Q: A leucine near the start of the target chain sits in a greasy patch bordered by acidic side chains. The target is a bacterial acyl carrier protein, and the binder is a 70-residue helical miniprotein.

Target: MGLDTVELVMAVEDHFQIEIPDDIATTLDTVGLLHKFLVSQLQRRSLLPVDRARVFCELRDIICRQSGVEPEKVVPEAYFVRDLLLD

Starting binder: SEEKEKEFRRIYWRLKYKFWKMAAKKIKEEYEKQGGLSKEEKKEIRKSIKLEAEKEMRKVIKEIRKKFFA

Computed backbone of the complex, before any changes:
Amino acid sequence: MGLDTVELVMAVEDHFQIEIPDDIATTLDTVGLLHKFLVSQLQRRSLLPVDRARVFCELRDIICRQSGVEPEKVVPEAYFVRDLLLD
Amino acid sequence: SEEKEKEFRRIYWRLKYKFWKMAAKKIKEEYEKQGGLSKEEKKEIRKSIKLEAEKEMRKVIKEIRKKFFA
Repeated sequence: MGLDTVELVMAVEDHFQIEIPDDIATTLDTVGLLHKFLVSQLQRRSLLPVDRARVFCELRDIICRQSGVEPEKVVPEAYFVRDLLLD
Repeated sequence: SEEKEKEFRRIYWRLKYKFWKMAAKKIKEEYEKQGGLSKEEKKEIRKSIKLEAEKEMRKVIKEIRKKFFA
């Protein structure tokens, strides 16, 4: 996990107004894992079902903004380091 | 032993995360402090802070590894 991935985590925390514990952050290797964690945290605040697709779109926008990768590369199976080439 | 290697690997990743978190905060603060920075100026600030963090990280991890496996 390098500087790019840490900056992404911080940007995600700021956007969604959540805290991602350090221990958990180091385990979120793929876009899908981060998305799943986000949904679970946001659901704790909401009586209504979280819009999972909207959360994914917002996450994708953050990833593209922070890293410059093409949106079509941001899929749930993508690894931040191996596939999106974040350090 | 295998268990000791796994334990050190957990410590190693937590330390790396903390070092990069400090570097990221410093970069953000520097961008905000200076304002109006060109793309090239931002790139130089980021490069400088990243290099310093890598240098310090290598020193600390080397010492912790030495003590852990002593």

How do they meet?

A: The structures and binding changes here are all computed predictions, not measurements. That leucine, target L3, is surrounded by binder W20 and I27 from the first helix and R46 and K50 from the second. Binder Y17 lies across target M1, V6, D22, A25 and T26, while arginines and lysines pair with the target's acids.

Q: Could the binder substitutions Y17->F + A23->S cost it some grip?

A: No, the predicted grip stays about as before, and the starting design remains the current lead. F17 keeps most of the tyrosine's packing, though not on target T26, which suggests the hydroxyl is dispensable. S23, like the alanine, only grazes target L3.

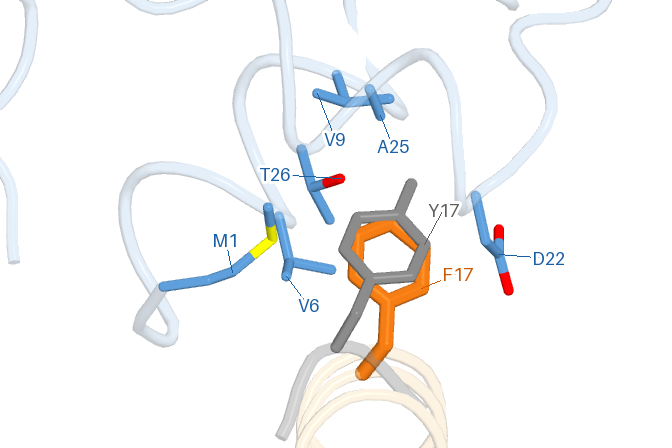
Y17->F near target M1, V6, D22 and T26, with the old side chain gray, the new one orange and target residues blue. Throughout, dashed lines are the polar contacts of just the one model drawn; some don't hold up in repeat predictions, and the text doesn't count them.

Q: What does A24->L + I27->V do to the strength of the complex?

A: It weakens the modelled complex. L24 trades the alanine's contact with target M10 for L3, V6 and E7, and the shorter V27 loses target L3. Binder K28 also loses its salt bridge to target D14. The added bulk may disturb how the helix sits.

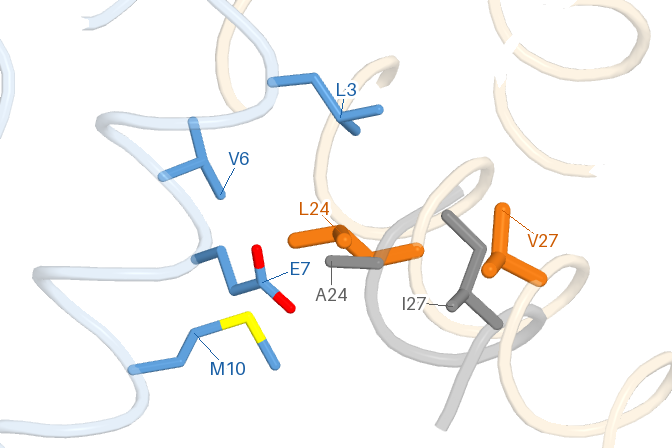
A24->L + I27->V with target L3, V6, E7 and M10.

Q: Would you expect A23->P + I27->V to help the binder engage?

A: No, it should hinder engagement. V27 again gives up target L3, only brushing E7. P23 remains at the margin, but proline lacks the backbone NH that a helix needs, so either substitution could be responsible.

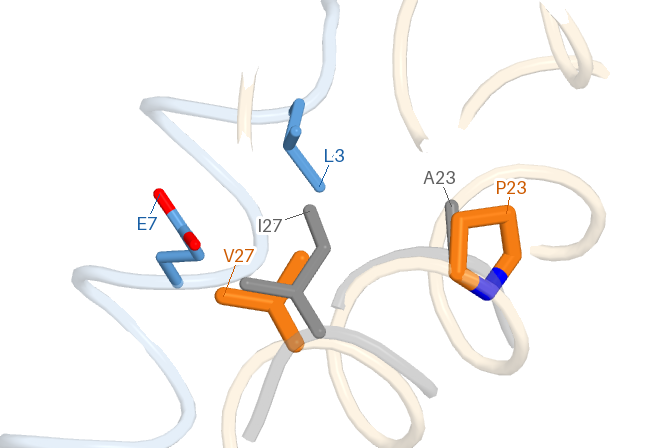
A23->P + I27->V with target L3 and E7.

Q: What's the verdict on K16->R + W20->Y?

A: Favourable: predicted binding improves, and this mutant becomes the current lead. Y20 keeps the tryptophan's packing on target G2, L3 and V6. The hydrogen bond from W20 to the backbone of target M1 goes, but R16 supplies one where the lysine hardly reached. Binder W13 also settles against that methionine.

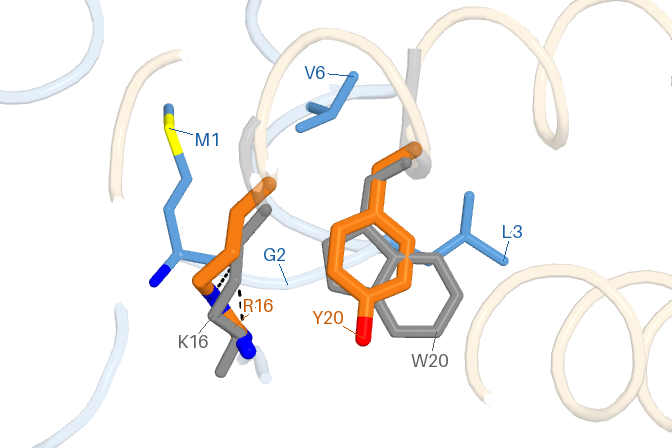
K16->R + W20->Y with target M1, G2, L3 and V6.

Q: Could R16->L + K18->R loosen the hold?

A: No, the computed hold is much the same, so neither is kept. L16 packs against target M1 instead of hydrogen bonding to it, and R18 forms a salt bridge with target D22, which the lysine only skimmed. Either these effects offset each other or neither matters much.

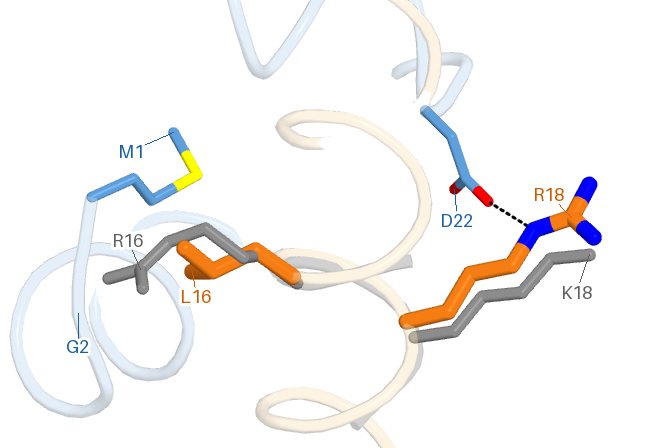
R16->L + K18->R with target M1, G2 and D22.

Q: How does Y20->Q + K50->L affect the complex?

A: It is predicted to weaken it greatly. Q20 hydrogen bonds to the backbone of target L3 but stops packing on L3 and V6. L50 cannot keep the salt bridge to target D87 and scarcely reaches L3, which binder R46 also releases. Much of that leucine's nonpolar cover is gone.

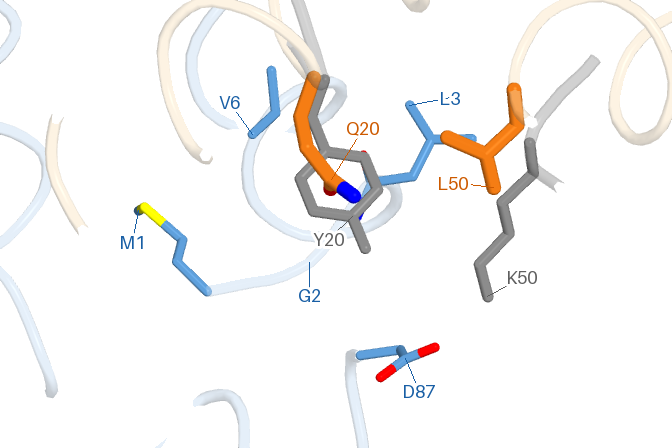
Y20->Q + K50->L with target G2, L3, V6 and D87.

Q: Should A23->G + K50->R help engagement?

A: No, it is expected to hinder it. R50 pairs with target D4 as well as D87 but gives up packing on L3, which binder I49 now contacts. G23 stays peripheral, though glycine tends to destabilise helices. An added salt bridge is no guarantee of improvement.

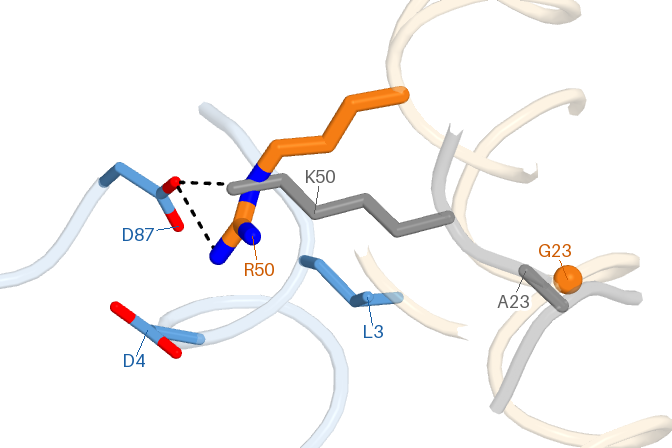
A23->G + K50->R with target L3, D4 and D87.

Q: And the verdict on Y17->A + A24->M?

A: Unfavourable, with weaker predicted binding. Of the broad patch under the tyrosine, A17 retains only target D22. M24 keeps target M10 and adds L3 and E7, which apparently cannot compensate and may itself cause crowding.

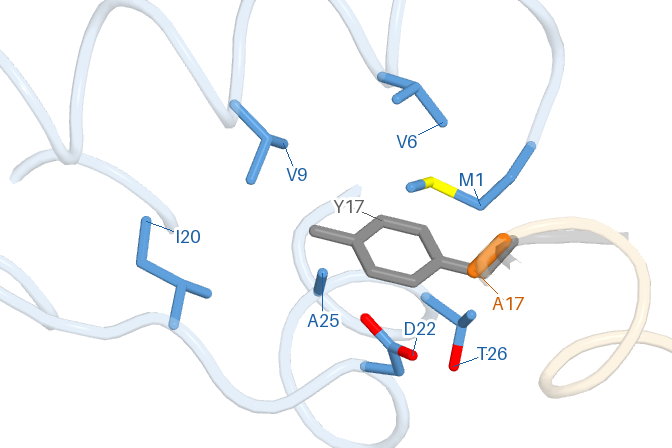
Y17->A with target M1, V6, D22, A25 and T26.

Q: Could Y20->L + K21->V cost the binder some grip?

A: Yes, the modelled grip loosens sharply. L20 touches target G2, L3 and V6 just as the tyrosine does, but may fill the space less well than a flat ring. V21 packs on target V6 and forfeits the lysine's salt bridge to D22, another plausible cause.

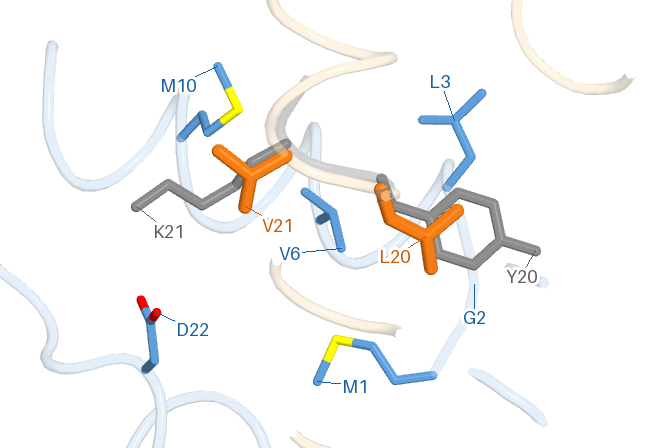
Y20->L + K21->V with target G2, L3, V6 and D22.

Q: What does R14->E + K18->R do to binding strength?

A: Nothing notable is predicted, and the current lead stands. E14 loses the arginine's packing and salt bridge with target D23, while R18 pairs with target D22. Putting a negative charge beside these aspartates is tolerated, perhaps because R18 compensates.

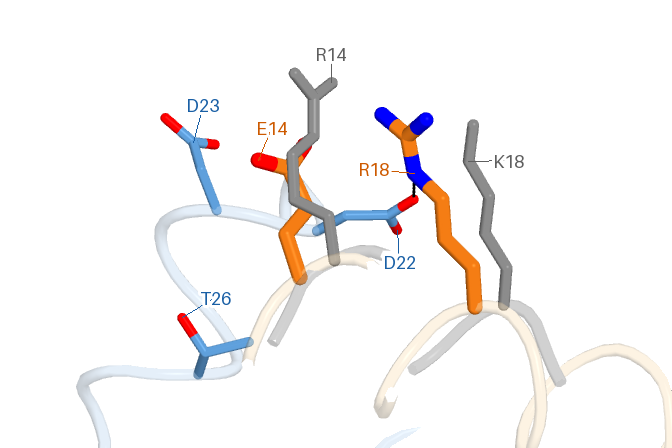
R14->E + K18->R with target D22, D23 and T26.

Q: Would you expect A24->F + R46->I to help?

A: No, it should hinder engagement severely. No reliable bound arrangement emerges, so the new contacts are unknown. A large ring may not fit where the alanine meets target M10, and isoleucine cannot replace the arginine's salt bridges to target D4 and E7.

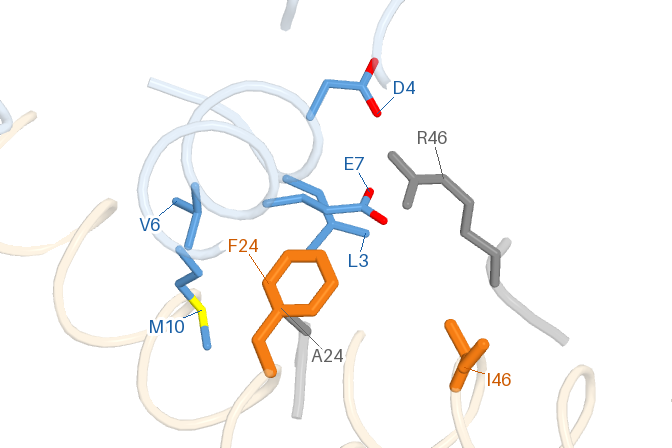
A24->F + R46->I with target L3, D4, E7 and M10.

Q: What's the verdict on R14->L + K18->Q?

A: Favourable: computed binding improves, and both substitutions enter the current lead. L14 gives up the salt bridge to target D23 but packs against D22 and D23. Q18 hydrogen bonds to target D22, which the lysine barely reached. A close fit may matter more here than opposite charge.

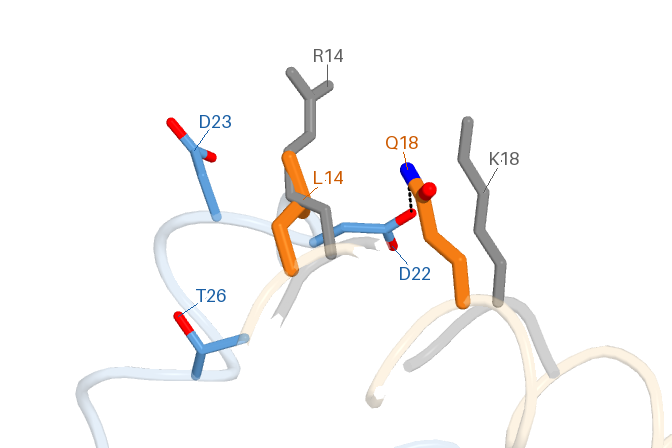
R14->L + K18->Q with target D22, D23 and T26.

Q: Could L51->G + K62->A weaken the grip?

A: No, the predicted grip hardly changes, and neither is kept. Both positions lie on the binder's second helix, with no lasting target contact before or after.

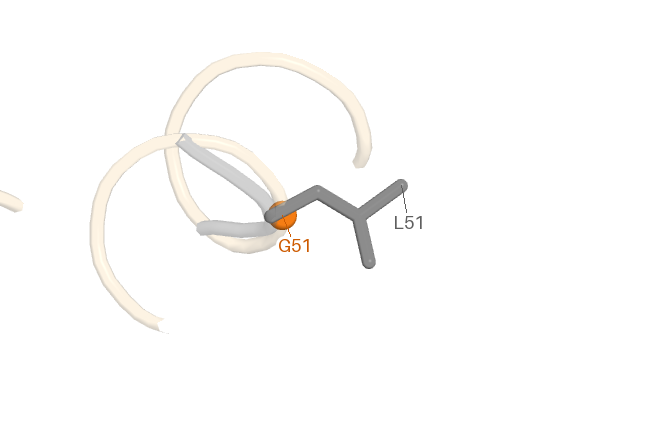
L51->G, with no target residue near enough to draw.

Q: What does Y17->N + R46->K do to the complex?

A: It makes the modelled complex far weaker. K46 preserves the packing on target L3 and the salt bridges to D4 and E7. N17, however, abandons the tyrosine's patch, only grazing target M1 and D22, and binder L14 and Q18 lose D22 too. The missing ring is the likelier cause.

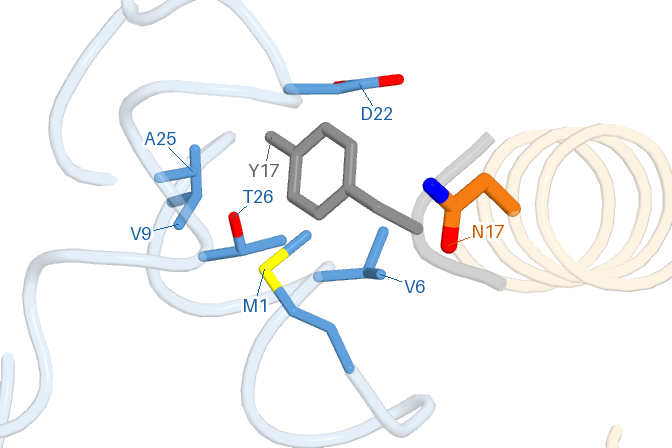
Y17->N with target M1, V6, D22, A25 and T26.

Q: Should Y12->S + W13->A help the binder engage?

A: Yes, it should help, and this mutant becomes the current lead. Position 12 makes no steady target contact either way. W13 only brushes target M1 and T26, and A13 just T26, while binder R16 loses its hydrogen bond to target M1. The contacts don't explain the gain.

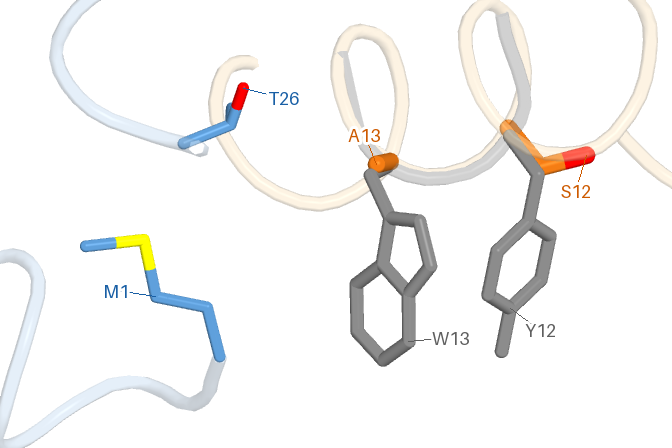
Y12->S + W13->A with target M1 and T26.

Q: What's the verdict on L14->F + Q18->H?

A: Unfavourable, with much weaker predicted binding. F14 packs on target D22 as the leucine does, but H18 loses the hydrogen bond to it and has no steady contact. Rigid rings may suit this acidic edge less well than flexible side chains.

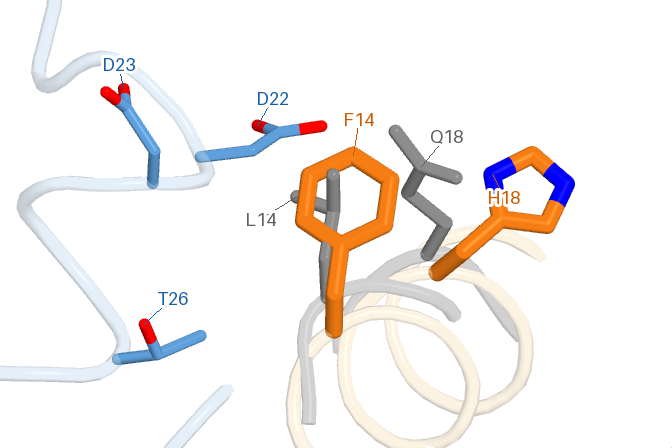
L14->F + Q18->H with target D22, D23 and T26.

Q: Could E2->R + K47->N cost any grip?

A: No, the computed grip stays about level, so the current lead is unchanged. Neither position holds a target contact before or after, so the altered charges have no direct partner there.

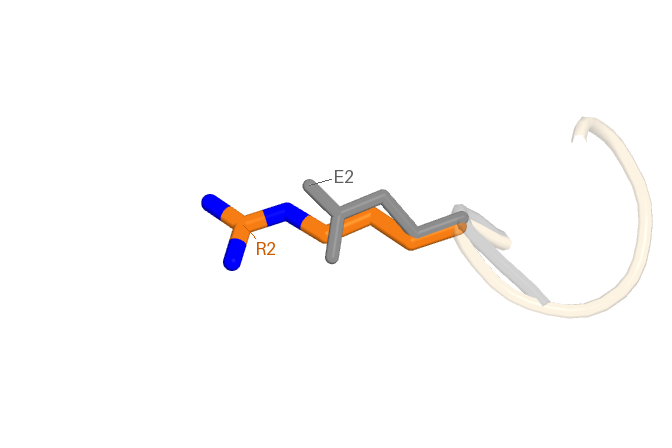
E2->R, with no target residue near enough to draw.

Q: What does Y20->V + K50->N do to the strength of the complex?

A: It weakens it in the prediction. V20 still packs on target G2, L3 and V6 but falls short of M1, which the tyrosine reaches in the current lead. N50 keeps target L3 and loses the salt bridge to D87. Either loss could account for it.

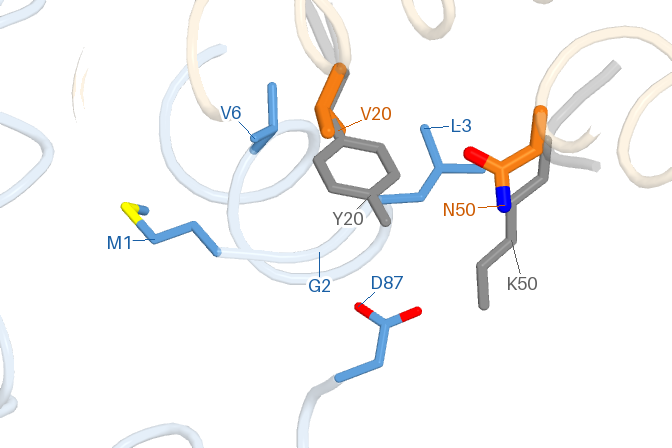
Y20->V + K50->N with target M1, G2, L3, V6 and D87.

Q: Which design comes out best?

A: The one carrying Y12->S + W13->A + R14->L + K16->R + K18->Q + W20->Y. It is predicted to bind far better than the start, with a confidently modelled interface.

Final binder: SEEKEKEFRRISALLRYQFYKMAAKKIKEEYEKQGGLSKEEKKEIRKSIKLEAEKEMRKVIKEIRKKFFA

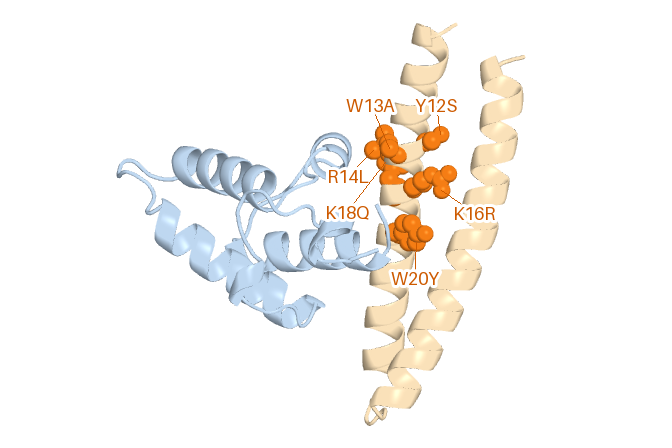
The final complex, with the target pale blue, the binder pale orange and side chains that differ from the start as orange spheres.

Q: So what does this target want from a binder?

A: Substitutions come in pairs, so each position's role is inferred. The predictions favour aromatic rings on the target's greasy patch: tyrosine or phenylalanine at binder 17, over target M1, V6 and A25, and tyrosine at binder 20, over target M1, G2, L3 and V6. They also favour a small alanine at 24, facing target M10, and isoleucine at 27, reaching target L3.

Around that patch, they favour binder R46 and K50, which cover target L3 while pairing with D4, E7 and D87, and binder K21, which pairs with target D22. Beside that aspartate, neutral L14 and Q18 do well on the binder, as do small residues at 12 and 13.

The predictions disfavour losing the rings at binder 17 or 20, enlarging 24, shortening 27, putting proline or glycine at 23, placing rings at both 14 and 18, and removing the positive charges at 21, 46 or 50.